# Editing a minibinder against the strand and helix of RimP

The surface this binder covered on RimP, a ribosome maturation factor from Spirochaetota, consisted of an exposed β-strand, the loops at either end of it, and one face of the neighbouring helix. The structures described here are predictions, and each effect was computed from them rather than measured.

The target sequence, which may be a single domain of the protein: MAEEKDFENSIETLLAKIGLSLLEFSVSRHRGSVAVKAVVYAPSGTGTEECAKAYRLILPQVQLVYGTQNPTIEVSSPGIDRIIKHPREWKAFLGKRVKILLAHSDDWISGTLKAWEEGRVTIEGIEGLEAIELASIQKARLDASGKGE

The starting binder, 94 residues long: MKEIKKAKEEVFVKYSDSFYREPKLIIEDDGNNFLVYFEYKGYTTVRHIKRSDNVEDILEEIKRFSNSKEFLELIEENEDDLKKFLKELRKKRR

In the starting model, the binder's fourth strand paired with the target strand, with binder Thr44 and Val46 making backbone hydrogen bonds to target Ser77 and Val75. Binder Leu35, Tyr37 and His48 lay against the target helix, and binder Glu28 formed a salt bridge with target Arg56. Each step was made on the best design so far, the working design, and compared with it. All edits were to the binder.

## Step 1: Lys6 to Arg, Glu39 to Ile, Phe65 to Tyr

Lys6 to Arg, Glu39 to Ile and Phe65 to Tyr were made together, and the predicted outcome for binding was an improvement. Lys6, in a loop, had sat near the like charge of target Arg56, whereas Arg6 made no stable contact. On the third strand, Ile39 packed against target Thr48, which the glutamate had only grazed. In the binder's helix, Phe65 had rested on target Glu74, while Tyr65 just brushed target Thr72.

Elsewhere, binder Asp30 gained a salt bridge to target Arg56, binder Thr45 settled against target Glu74, and binder Tyr43 left target Ser76. Less repulsion and better packing could both have helped, but no edit could be credited alone. All three were carried forward.

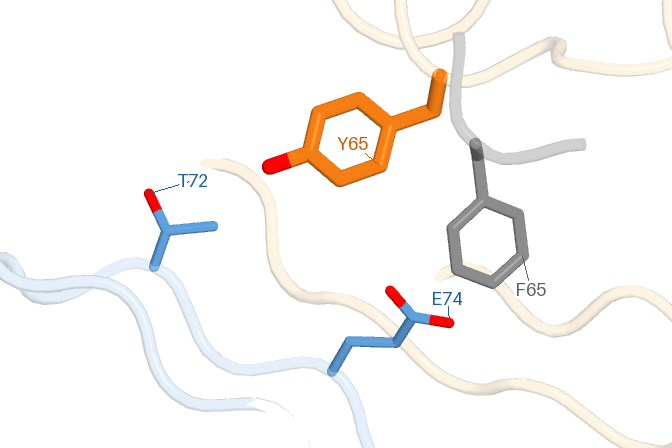
Phe65 to Tyr near target Thr72 and Glu74, with the old side chain in gray, the new one in orange and target residues in blue. Only one of the repeated predictions is pictured each time, with dashes for its possible hydrogen bonds; the discussion ignores those that don't recur across predictions.

## Step 2: Arg6 to Asn

The Arg6 to Asn variant bound about as well as the working design in the prediction. Neither side chain held a lasting contact with the target, so the charge here seemed dispensable. Binder Lys50 came to rest on target Asn70 without evident benefit, and Arg6 stayed.

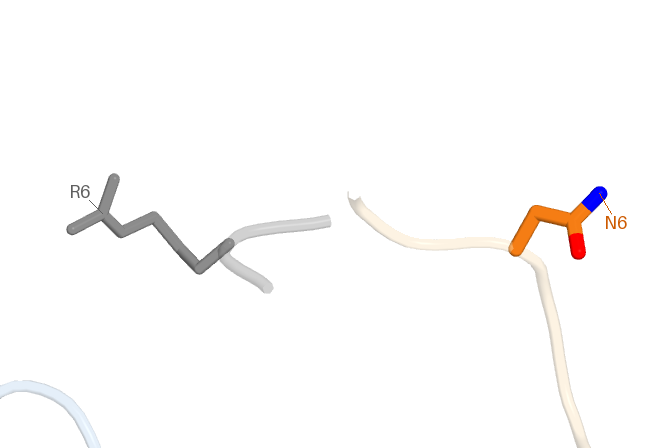
Arg6 to Asn, with the old binder laid onto the new pose and no target residue near enough to draw.

## Step 3: Arg6 to Leu

With Arg6 to Leu, modelled binding held steady. Leucine did not engage the target either. Charged, polar and hydrophobic residues had now fared alike, as one would expect outside the interface. The working design was unchanged.

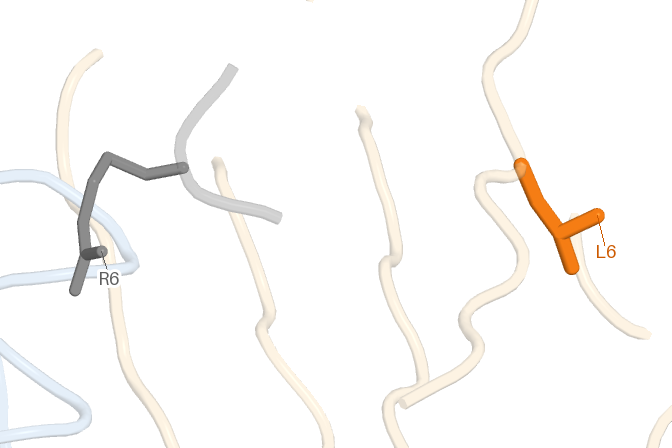
Arg6 to Leu, with the old binder superposed on the new pose and no target residue within drawing range.

## Step 4: Glu28 to Arg, Leu35 to Phe, Gly42 to Pro

Glu28 to Arg, Leu35 to Phe and Gly42 to Pro went in together, and the result was a steep decline in predicted binding. The variant could not be placed reliably on the target, leaving only the old contacts to reason from.

Glu28, on the second strand, had paired with target Arg56, which an arginine would tend to repel. Leu35, on the third, had packed against target Tyr55. Gly42 had skimmed target Ser77, Pro78 and Gly79 from a loop whose backbone proline would restrict. Any of these could have been responsible, and none was kept.

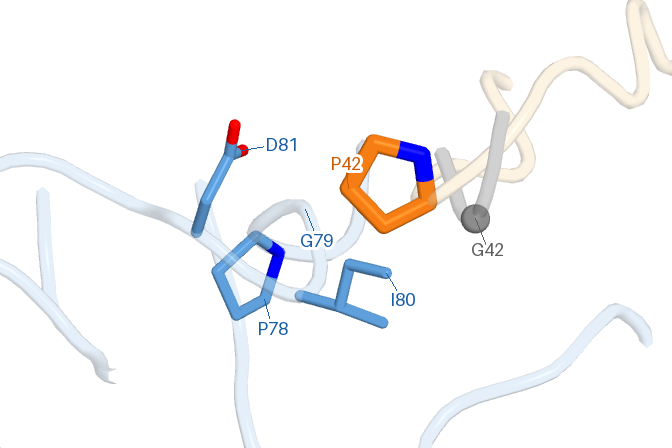
Gly42 to Pro, with the variant laid onto the earlier design's pose beside target Pro78, Gly79, Ile80 and Asp81.

## Step 5: Arg47 to Leu

Arg47 to Leu gave a loss in predicted affinity. From the pairing strand, Arg47 had both packed against target Glu74 and formed a salt bridge with it. The variant had no trustworthy pose, so the cause was uncertain, though a shorter, wholly nonpolar side chain may be a poor neighbour for that carboxylate. Arg47 was retained.

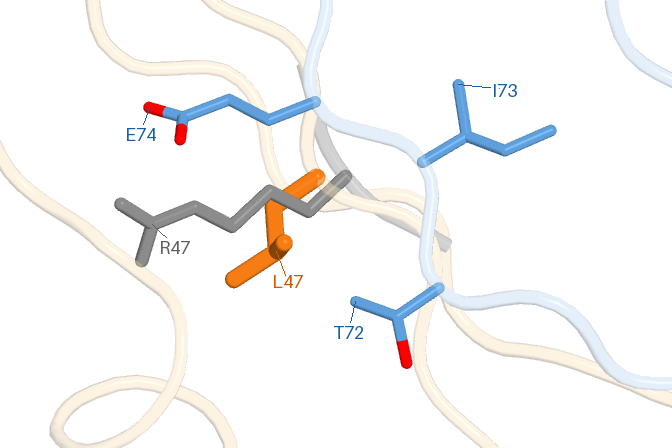
Arg47 to Leu opposite target Thr72, Ile73 and Glu74.

## Step 6: Leu35 to Ile

When Leu35 to Ile was tried, computed binding dropped sharply. Leu35 had lain against target Tyr55, and with isoleucine the model found no convincing arrangement of the complex. These isomers differ in where they branch, so I suspect that side-chain shape mattered, either against the ring or within the binder itself. Leucine stayed.

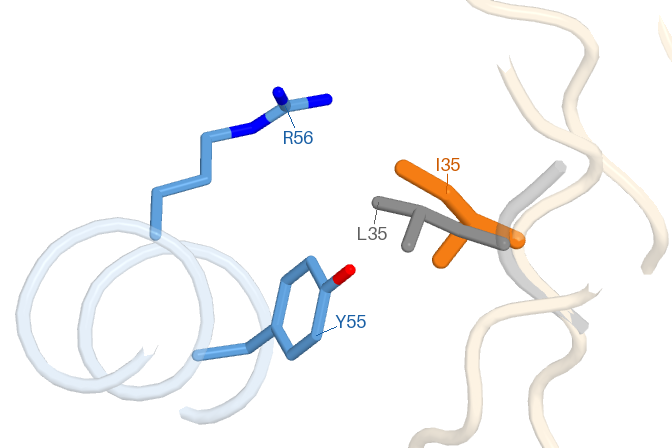
Leu35 to Ile beside target Tyr55 and Arg56.

## Step 7: Glu28 to Asp, Tyr43 to Trp, Thr44 to Val

Glu28 to Asp, Tyr43 to Trp and Thr44 to Val were combined, and the modelled outcome was a decline in binding. Asp28 kept the charge but, being shorter, apparently could not hold target Arg56, and the bridge from binder Asp30 went too. On the pairing strand, Trp43 only grazed target Pro78 and Gly79, where the tyrosine had packed.

Val44 preserved the threonine's backbone bonds to target Ser77 and its packing on target Thr48 and Cys51, and added target Gly47. That made the other two edits likelier culprits, although none was tested alone. The set was dropped.

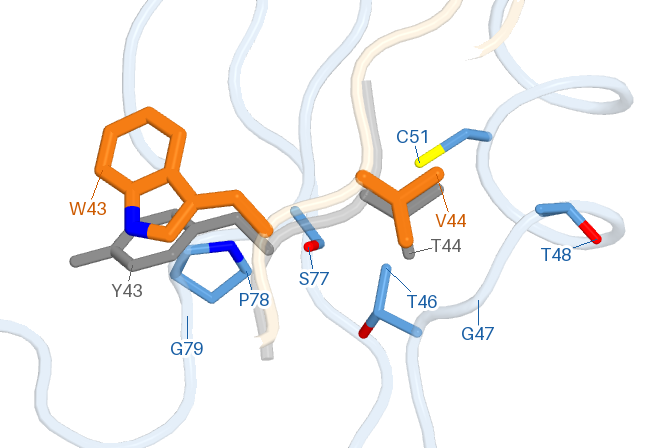
Thr44 to Val and Tyr43 to Trp among target Gly47, Thr48, Cys51, Ser77, Pro78 and Gly79.

## Step 8: Glu3 to Leu, Gly42 to Asn, His48 to Trp

The variant with Glu3 to Leu, Gly42 to Asn and His48 to Trp showed a large loss of predicted affinity. No dependable pose emerged. Glu3, in a loop, had made no regular contact, and Gly42 had lightly touched the target around Pro78. His48, on the pairing strand, had packed against target Tyr55 and hydrogen-bonded to the backbone of target Pro71. Tryptophan might not have fitted there, but a side chain at position 42 was also suspect. All three edits were discarded.

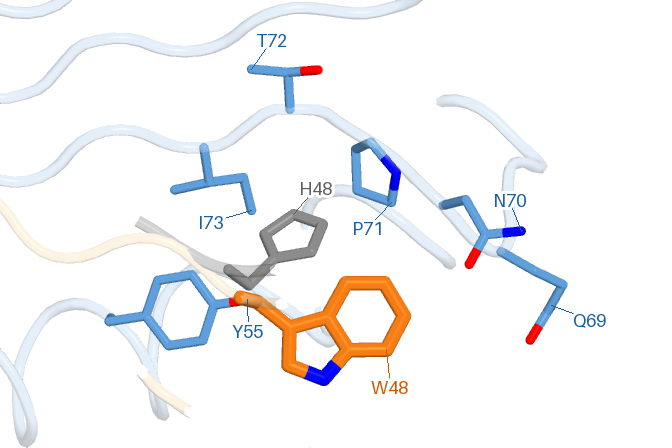
His48 to Trp near target Tyr55, Asn70, Pro71, Thr72 and Ile73.

## Step 9: Lys50 to Asn

Lys50 to Asn was tried, and binding stayed about level according to the model. From the far end of the pairing strand, both residues merely brushed target Asn70, so there was probably little to lose. Lys50 remained.

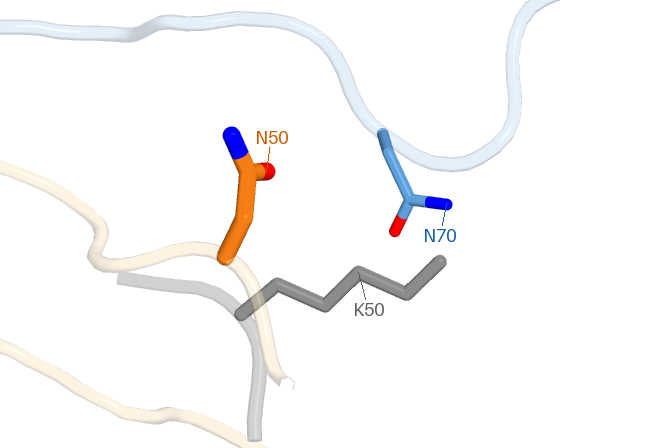
Lys50 to Asn next to target Asn70.

## Step 10: Val46 to Leu

Val46 was changed to Leu, and the predicted outcome for binding was a large improvement. Valine, in the middle of the pairing strand, had packed against target Cys51 and Val75. Leucine kept the backbone bond to Val75 and the contact with Cys51, but traded packing on Val75 for target Ala52 and Tyr55. Binder His48 also gained a hydrogen bond to the backbone of target Ile73.

The longer side chain seems to have filled hydrophobic space against the helix that valine could not reach. This variant became the working design.

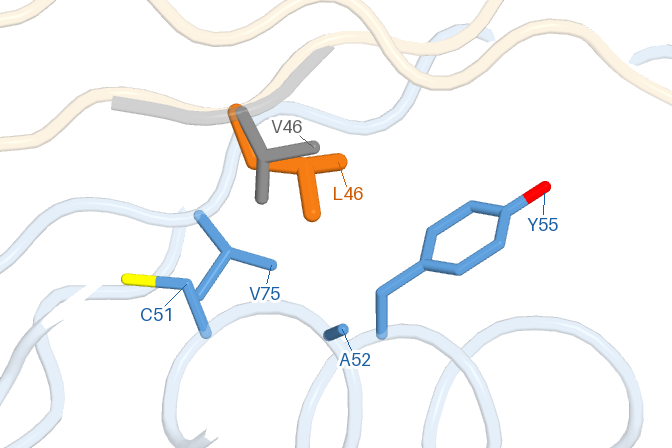
Val46 to Leu among target Cys51, Ala52, Tyr55 and Val75.

## Step 11: Gly42 to Leu

Gly42 to Leu brought a heavy loss in computed affinity. Glycine had lightly touched target Ser77, Gly79 and Ile80, and leucine packed against Ile80. Further away, however, binder Asp30 lost its salt bridge to target Arg56, and binder Asn33 lost a hydrogen bond to target Tyr55.

Glycine permits backbone angles that other residues resist, so replacing it may have reshaped the loop and shifted the binder. That would also fit the variants carrying proline and asparagine here. Gly42 was kept.

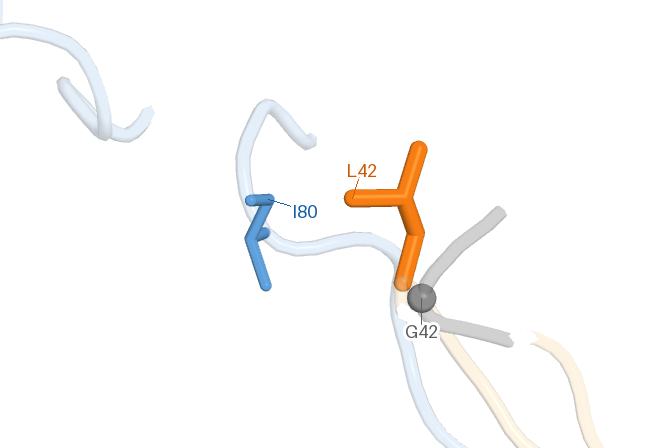
Gly42 to Leu beside target Ile80.

## Step 12: Leu35 to Trp, Tyr37 to Phe, Gly42 to Leu

With Leu35 to Trp, Tyr37 to Phe and Gly42 to Leu, modelled binding fell steeply. Trp35 extended the leucine's contact with target Tyr55 to Ala52 and Arg56. Phe37, on the same strand, packed against target Thr48 as the tyrosine had, and Leu42 again met target Ile80.

Binder Lys50 gained a hydrogen bond to target Asn70, but the Asp30 and Asn33 interactions disappeared again, along with the bond from binder His48 to target Pro71. Since Gly42 to Leu alone had caused a large predicted loss, the aromatic edits could not be judged. None was carried forward.

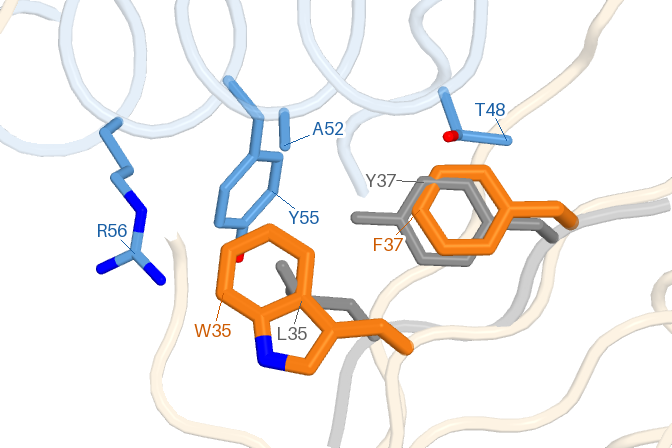
Leu35 to Trp and Tyr37 to Phe facing target Thr48, Ala52, Tyr55 and Arg56.

## Step 13: Arg47 to Tyr

Arg47 to Tyr made essentially no difference to predicted binding. Tyrosine gave up the salt bridge but still packed against target Glu74, while binder Thr45 and Tyr65 gained packing on target Ser76 and Thr72, respectively. The charge therefore appeared replaceable. Unlike leucine, arginine and tyrosine both offer a long reach and a flat, polar-tipped group, which may be what suited Glu74. Arg47 stayed in the working design.

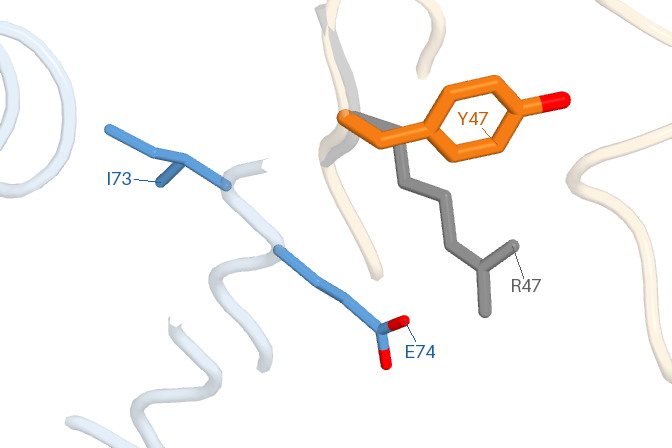
Arg47 to Tyr opposite target Ile73 and Glu74.

## Step 14: Tyr43 to Gln

The Tyr43 to Gln variant showed a gain in predicted affinity. Glutamine kept the tyrosine's packing against target Pro78 and Gly79 and added a hydrogen bond to the backbone of target Ser77. A flexible amide probably suited this exposed stretch of backbone better than a rigid ring. The edit joined the working design.

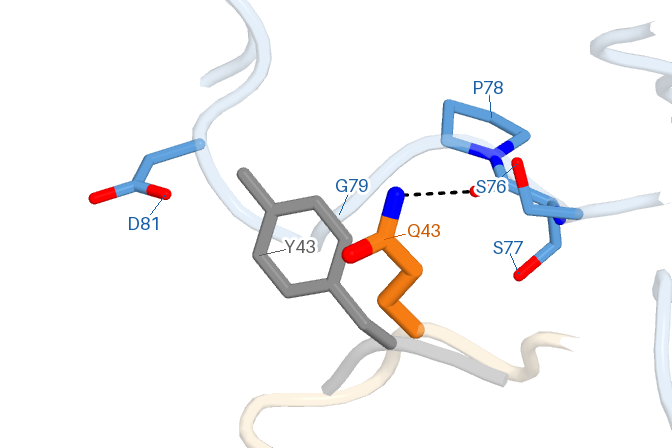
Tyr43 to Gln beside target Ser76, Ser77, Pro78, Gly79 and Asp81.

## Step 15: Tyr65 to Leu

Tyr65 to Leu was tried, and computed binding held roughly constant. Tyrosine had only grazed target Thr72, and leucine made no persistent contact, suggesting that this helix position contributed little. Tyr65 was retained.

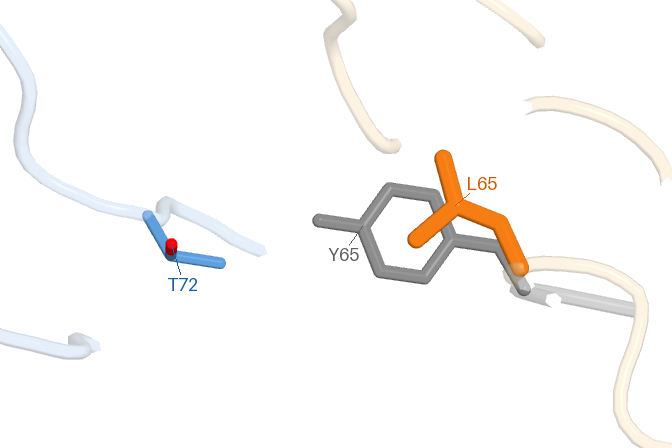
Tyr65 to Leu near target Thr72.

## The resulting design

The best design was the one from step 14: MKEIKRAKEEVFVKYSDSFYREPKLIIEDDGNNFLVYFIYKGQTTLRHIKRSDNVEDILEEIKRYSNSKEFLELIEENEDDLKKFLKELRKKRR

It carried Lys6 to Arg, Glu39 to Ile, Tyr43 to Gln, Val46 to Leu and Phe65 to Tyr. It was predicted to bind far better than the starting design, with a confidently modelled interface.

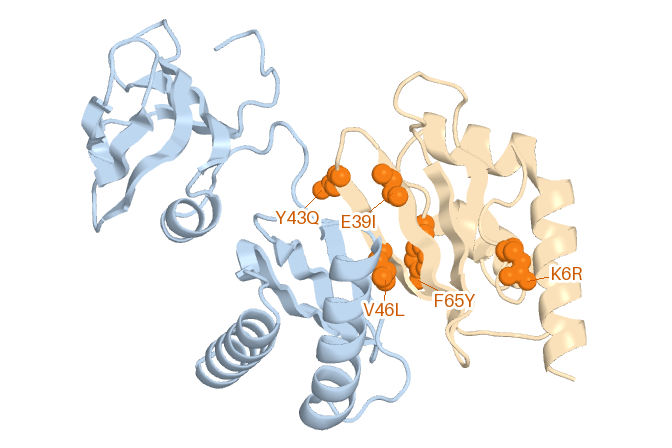
The whole final complex, with the target in pale blue, the binder in pale orange and side chains that differ from the start as orange spheres.

## What this target wants from a binder

The predictions favored a binder strand paired with the target's, with backbone bonds from binder positions 44, 46 and 48 to target Ser77, Val75 and Ile73. Along it, they preferred leucine at 46 to reach the helix, glutamine at 43 to bond to the target backbone, and arginine or tyrosine at 47 against target Glu74. Glycine at 42 allowed the loop to sit close, with binder Lys41 bonding to the backbone of target Ile80.

In the best model, binder Leu35, Leu46 and His48 packed around target Tyr55, and Asn33 and His48 hydrogen-bonded to it. Binder Tyr37 and Thr44 covered target Thr48, while acidic residues at 28 and 30 paired with target Arg56. Binder positions 6, 50 and 65 tolerated the substitutions tried singly.

The predictions argued most clearly against isoleucine at 35 and leucine at 42 or 47. Other replacements for Gly42, shortening Glu28 or reversing its charge, and tryptophan at 43 or 48 also looked unfavorable, though these were seen only in combination with other edits.